The target is a bacterial protein of the acyl-CoA dehydrogenase family, or possibly one domain of it. The site is a mostly helical surface, flanked by loops, that mixes hydrophobic and charged side chains.

The target sequence is: MTVLDHFRPTVAAAALGLARRALDESLTRTRTRTVQGAPLADLQMVQGHLADMALDIDAAALLTYRAAWAKDQGAPRITREAAMAKLHATEAAQRVIDQAVQLHGGDGVRRGSVVESLYRDIRALRIYEGASDVQRVVIARSL

The binder is a nanobody, which starts as: QVQLQESGGGLVQPGGSLRLSCAASGTDVSRNAMGWYRQAPGKERELVASILTIGDTDYAESVEGRFTISRDNVKNTLYLQMNSLKPEDTAMYYCRDFWYGSWGQGTQVTVSS

Co-folded model of the target and the binder:
Amino acid sequence: MTVLDHFRPTVAAAALGLARRALDESLTRTRTRTVQGAPLADLQMVQGHLADMALDIDAAALLTYRAAWAKDQGAPRITREAAMAKLHATEAAQRVIDQAVQLHGGDGVRRGSVVESLYRDIRALRIYEGASDVQRVVIARSL
Amino acid sequence: QVQLQESGGGLVQPGGSLRLSCAASGTDVSRNAMGWYRQAPGKERELVASILTIGDTDYAESVEGRFTISRDNVKNTLYLQMNSLKPEDTAMYYCRDFWYGSWGQGTQVTVSS
Repeated sequence: MTVLDHFRPTVAAAALGLARRALDESLTRTRTRTVQGAPLADLQMVQGHLADMALDIDAAALLTYRAAWAKDQGAPRITREAAMAKLHATEAAQRVIDQAVQLHGGDGVRRGSVVESLYRDIRALRIYEGASDVQRVVIARSL
Repeated sequence: QVQLQESGGGLVQPGGSLRLSCAASGTDVSRNAMGWYRQAPGKERELVASILTIGDTDYAESVEGRFTISRDNVKNTLYLQMNSLKPEDTAMYYCRDFWYGSWGQGTQVTVSS
């Protein structure tokens, strides 16, 4: 979240941070757990899941940076950009964290684990300052 | 049953400091995301600070660098340290538990110039 520290008060930036942590935990997990003598990360199905997670994170980062950048440049209105960033980042983070839980198996639902904590936190962020449907209405009105 | 009780509000001069407390029961402040909101007269309630279960904190731009959210897991209490207070910080301040969605009753902060 280093770049985003200058644009802090956005739910989108927080969701991006949770998603990045979930991917980091999943990379560690899949590189250290083995099947048939090789890391889980070597399985093409696992590689596909990790790629989808990284893609969701990059897309969310771009929208979040666009919103923050527009605000820093003094744009008179960033309502559409902020709503898109919040909506996409929180939904993408939910998908990334769900996948992280799956990649962790039973450990991913263990009370107090990092991935379980990320799951609880993304729920909070999805309701901060309006639900996803509210953000969709905001976007639609701005078209 | 979740109960949140705010305290520590009051009247303070500009530039002064206050520390708000939110004593919680029925929820564990260390295991749920928690936040502080404020509502000035005639305005909507706004989130000013949050702390996630993983420890990350976030702040509204208007209070960044002046407010600090923290928690005491032994006392099961959420805090908001407010420094360099300004008249625009005048509001009713509310504690919220994001997992259960519960609100406290609020504590008034008044910054008089």

Residues are numbered sequentially along each chain, not by an antibody scheme. Every structure and binding effect described here is computed, and none is measured. Each trial changes the parent sequence, meaning the best design up to that point.

What does F98->I do in the binder's CDR3? The variant is predicted to bind worse and is set aside. F98 rests against target A124, I127 and Y128, whereas the isoleucine version cannot be placed reliably on the target. A broad, flat ring probably covers this hydrophobic patch better than a shorter, branched side chain.

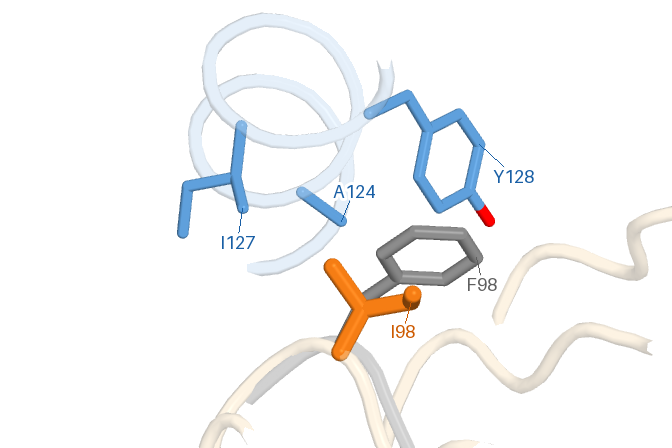
F98->I beside target A124, I127 and Y128, with the old side chain gray, the new one orange and target residues blue. Here and below, any dashes link polar atoms that lie close in one sampled model; only those that persist from model to model count as bonds in the text.

How does R31->D + D56->I, spanning CDR1 and CDR2, fare? It ranks higher and becomes the parent sequence. Binder R31 forms a salt bridge with target E116 and a backbone hydrogen bond to R120, but lies close to the like charges of R111 and R120. D31 instead pairs with R111. At binder position 56, an aspartate with no stable partner gives way to an isoleucine that meets target A14. Both changes make chemical sense, and this trial cannot divide the credit.

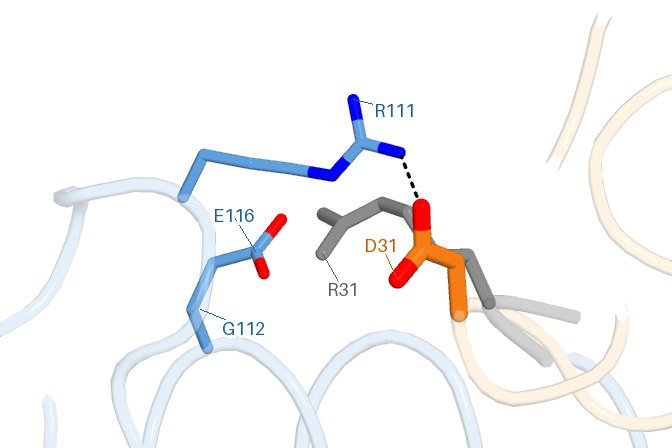
R31->D with target R111, G112 and E116.

What follows from D58->N in CDR2? The new design is expected to be a stronger binder, and the change is kept. D58 hydrogen-bonds to target T10, while N58 brushes P9, T10, V11, A14, L125 and Y128. Binder framework residue E64 also gains contact with target R8. A neutral amide may be easier than a carboxylate to settle beside this largely nonpolar surface, though such light contacts leave the reason uncertain.

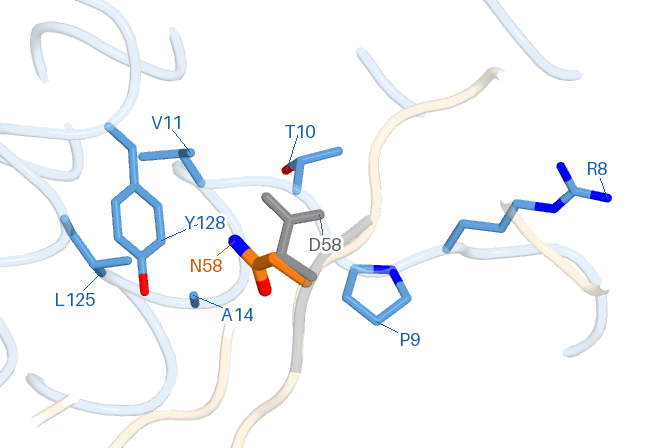
D58->N among target R8, P9, T10, V11, A14, L125 and Y128.

How does the design respond to L52->N, also in CDR2? It is predicted to bind much worse, so leucine stays. L52 nestles against target L18, D121 and L125, and the asparagine variant yields no trustworthy pose. The two side chains are similar in size, which suggests that a polar amide is a poor partner for the target's leucines.

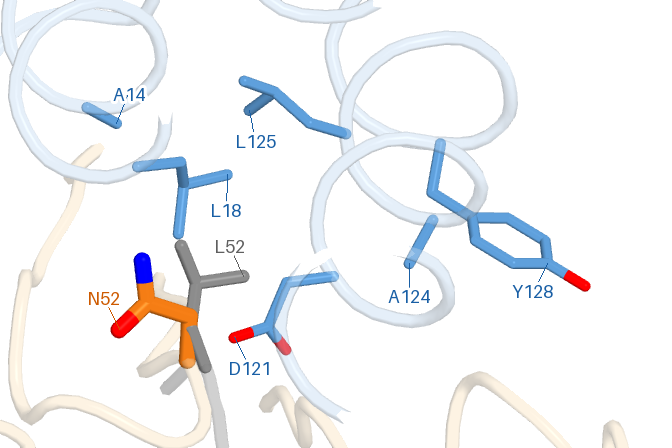
L52->N with target A14, L18, D121, A124, L125 and Y128.

What happens with S50->G in CDR2? This variant ranks higher and takes over as the parent sequence. S50 touches and hydrogen-bonds to target Y128, which glycine only grazes. The lost contacts do not explain the gain. One possibility is that removing the side chain lets Y128 sit more comfortably among the surrounding binder residues.

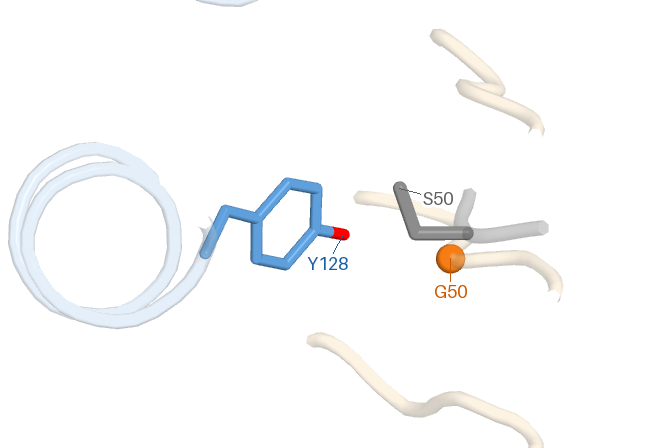
S50->G next to target Y128.

Where does the CDR2 pair L52->N + T53->S rank? It ranks far lower and is dropped. In the parent sequence, L52 meets target L18, D121 and L125, while T53 lies against D121 and hydrogen-bonds to it through both backbone and side chain. The variant has no dependable pose. L52->N alone already produces a large fall, so little can be concluded about the serine.

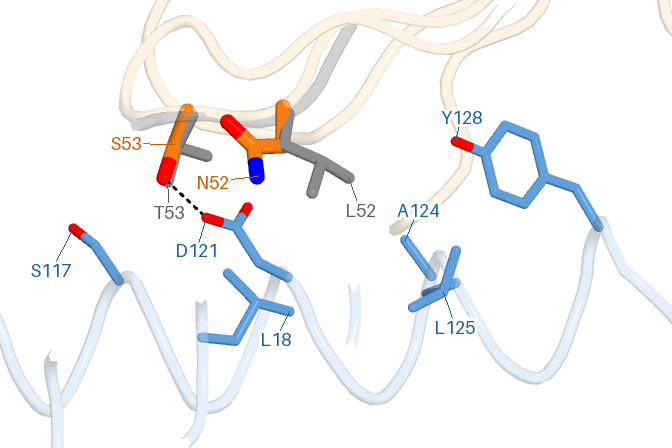
L52->N + T53->S with target L18, S117, D121, A124, L125 and Y128.

What is the effect of G50->S + Y100->R, in CDR2 and CDR3? A weaker binder is expected, and neither change is kept. Serine recovers its contact and hydrogen bond with target Y128. Binder Y100 just reaches target R111, whereas R100 finds no lasting partner. Undoing S50->G could account for the decline, although a positive charge near R111 might contribute.

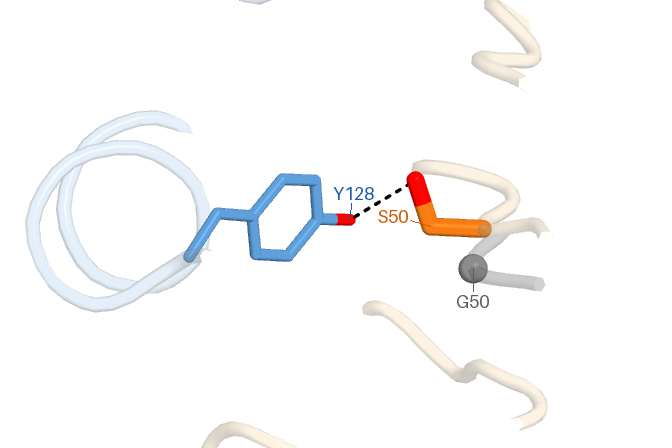
G50->S next to target Y128.

And Y100->F on its own? The design ranks about level with the parent sequence, which is retained. Removing the hydroxyl ends a faint contact with target R111, and phenylalanine makes no consistent contact in its place. This CDR3 hydroxyl appears to contribute little.

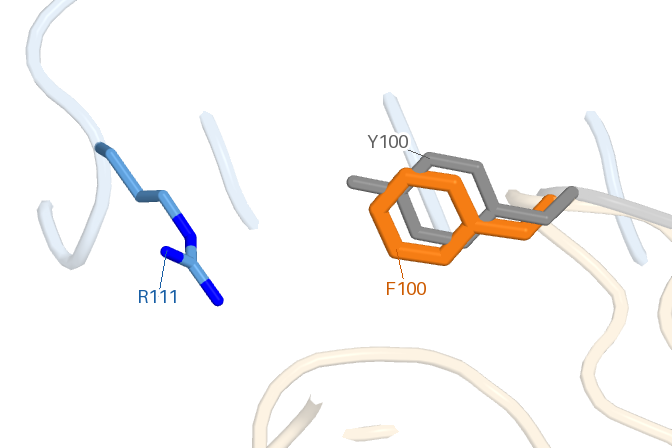
Y100->F near target R111.

What does I56->D do in CDR2? The variant is predicted to bind worse, and isoleucine remains. I56 lightly touches target A14 and L18, while aspartate holds on to neither. New framework contacts, from binder L47 and A60 to target F7 and from binder E61 to target H6, do not compensate. This nonpolar stretch seems to prefer a hydrophobic neighbor, and D56->I probably contributed to the earlier paired gain.

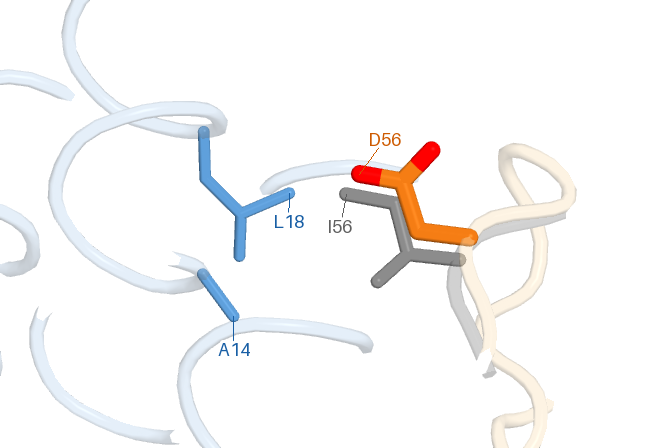
I56->D with target A14 and L18.

How does L52->N fare alone, now that the parent sequence carries G50? It ranks much lower and is not adopted. This time there is a pose to inspect: N52 keeps target D121 but loses L18 and L125. Binder I54 also loses its backbone hydrogen bond to D121, and F98 and W99 part from target I127 and Y119. Binder D31, I54 and I56 gain contacts with target R120, R21 and G17, respectively. The pattern suggests that L52 helps seat the whole interface.

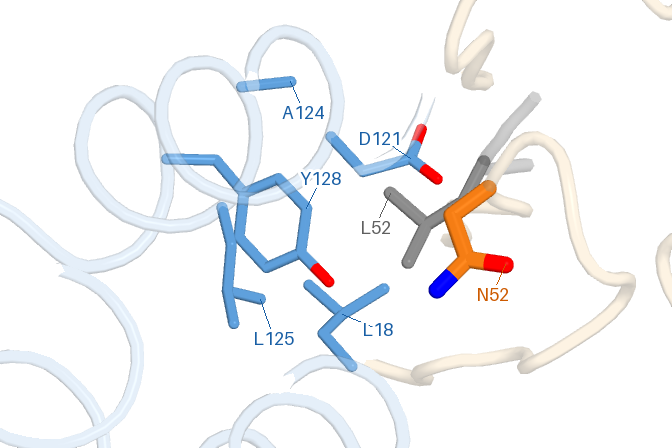
L52->N with target L18, D121, A124, L125 and Y128.

What comes of T53->S + R96->A, in CDR2 and CDR3? The pair is expected to make a much weaker binder and is discarded. S53 preserves the hydrogen bonding to target D121 but, lacking threonine's methyl group, no longer fits snugly against it. A96 gives up arginine's slight contact with target I127. Binder F98 and W99 again lose target I127 and Y119. Either the methyl or the arginine's possible support of CDR3 could matter, and the trial does not separate them.

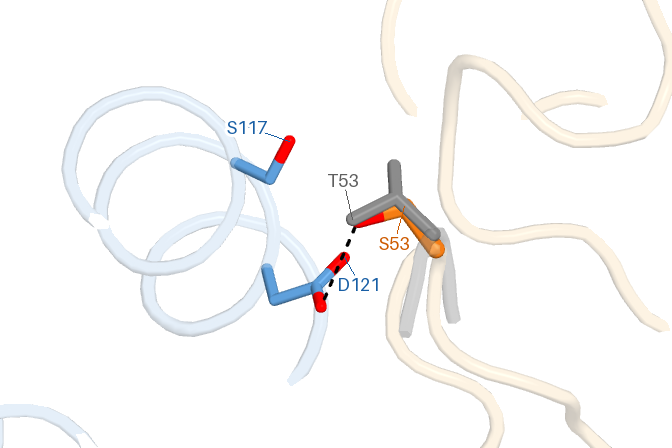
T53->S with target S117 and D121.

How about A33->K + G50->L, in CDR1 and CDR2? Predicted binding is far worse, so the parent sequence stands. Binder A33 skims target D121 and A124, and G50 skims Y128. With both enlarged, no convincing pose emerges. Lysine could in principle pair with D121, but these positions may simply lack room. Neither change can be blamed individually.

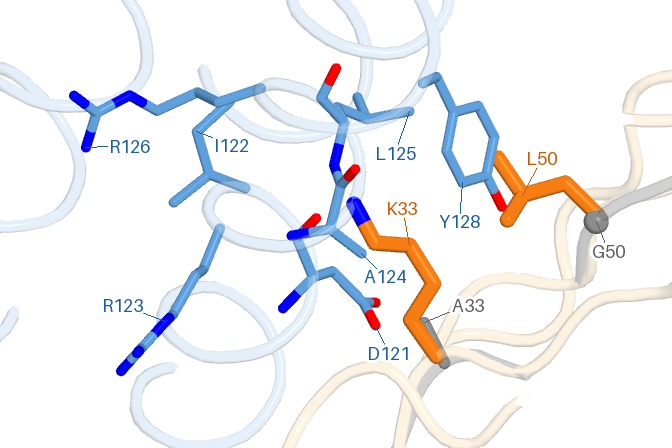
A33->K + G50->L, laid onto the earlier design's pose, with target D121, I122, R123, A124, L125, R126 and Y128.

What does D31->R do in CDR1? The ranking is essentially unchanged, and aspartate stays. The salt bridge to target R111 gives way to glancing contacts with G112, E116 and R120. With both charges present nearby on the target, this position seems to tolerate either. Together with I56->D, the result points to the isoleucine as the main source of the gain from R31->D + D56->I.

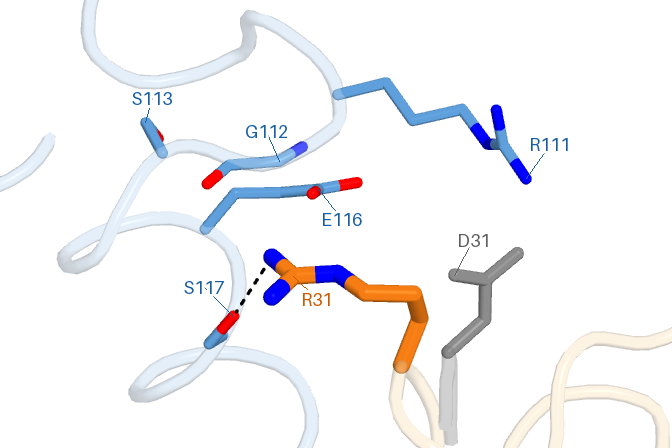
D31->R with target R111, G112, S113, E116 and S117.

What is the outcome of G50->Y in CDR2? The variant is predicted to bind worse and is left behind. Where glycine only grazes target Y128, tyrosine reaches L125 and E129 and hydrogen-bonds to the latter. Binder R96 gains contact with Y128, but binder L47 and N58 lose theirs, and F98 loses target I127. The ring apparently makes its own contacts at its neighbors' expense. Since serine also ranks below glycine, open space seems more useful here than a hydrogen bond.

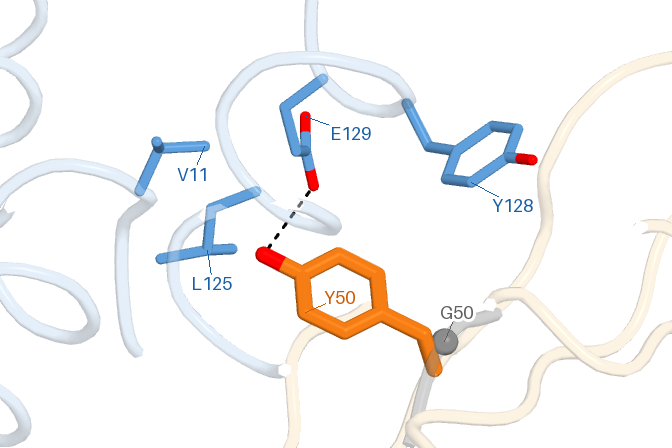
G50->Y with target V11, L125, Y128 and E129.

How does A33->F fare in CDR1? It ranks far lower, so alanine is retained. A33 sits just within reach of target D121 and A124, and the phenylalanine variant cannot be positioned with confidence. A ring here probably crowds the target helix, an explanation that also fits the variant containing K33.

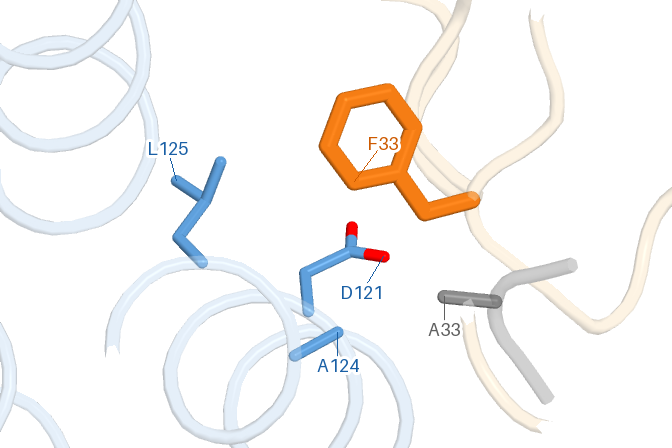
A33->F with target D121, A124 and L125.

What results from L52->Y + F98->S, in CDR2 and CDR3? A much weaker binder is expected, and the pair is not kept. Y52 retains target D121 and L125 but loses L18. S98 loses I127 and only brushes A124 and Y128. Binder N58 also parts from Y128, while I54 and I56 pick up target R21 and G17. Both changes thin the hydrophobic contact, so either or both may be responsible.

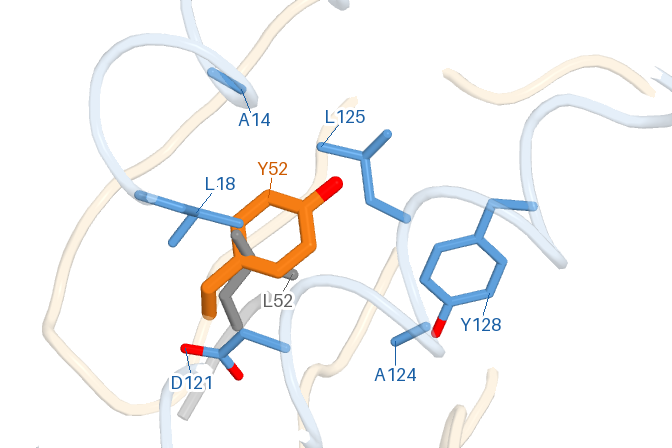
L52->Y with target A14, L18, D121, A124, L125 and Y128.

The best design overall carries R31->D + S50->G + D56->I + D58->N. It ranks far higher than the start, and its predicted interface is moderately confident.

Its sequence is: QVQLQESGGGLVQPGGSLRLSCAASGTDVSDNAMGWYRQAPGKERELVAGILTIGITNYAESVEGRFTISRDNVKNTLYLQMNSLKPEDTAMYYCRDFWYGSWGQGTQVTVSS

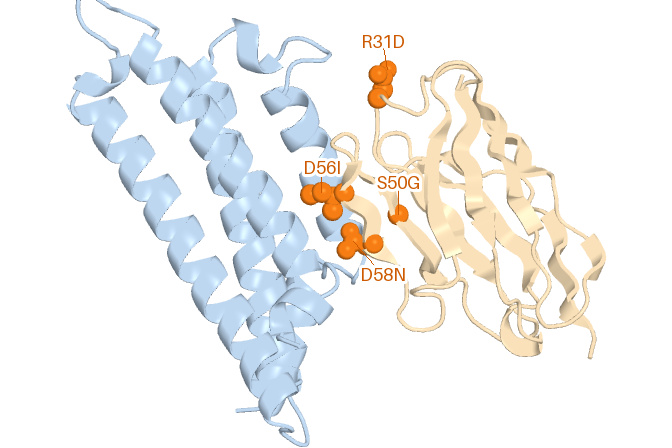
The final complex, with the target pale blue, the binder pale orange and side chains that differ from the start as orange spheres.

Against this target, the predictions favor a hydrophobic core made of binder L52 against target L18 and L125, and an aromatic F98 against A124, I127 and Y128. Binder T53 and the I54 backbone hydrogen-bond to target D121. Binder W99 lies along target Y119, R120 and R123, N32 bonds to R120, and framework L47 and E64 meet Y128 and R8, though none of these binder residues is varied.

Around that core, the predictions favor a hydrophobic side chain at binder position 56, near target A14 and L18. They also favor a neutral amide at 58, which in the final model touches target Y128 and hydrogen-bonds to the P9 backbone. Small residues suit the binder at 33 and 50, with alanine and glycine ranking highest. Position 31 accepts aspartate or arginine, and 100 accepts tyrosine or phenylalanine. The changes to avoid are bulk at 33 or 50, a polar replacement for L52, loss of the ring at 98, aspartate at 56 or 58, and trimming T53 and R96 together.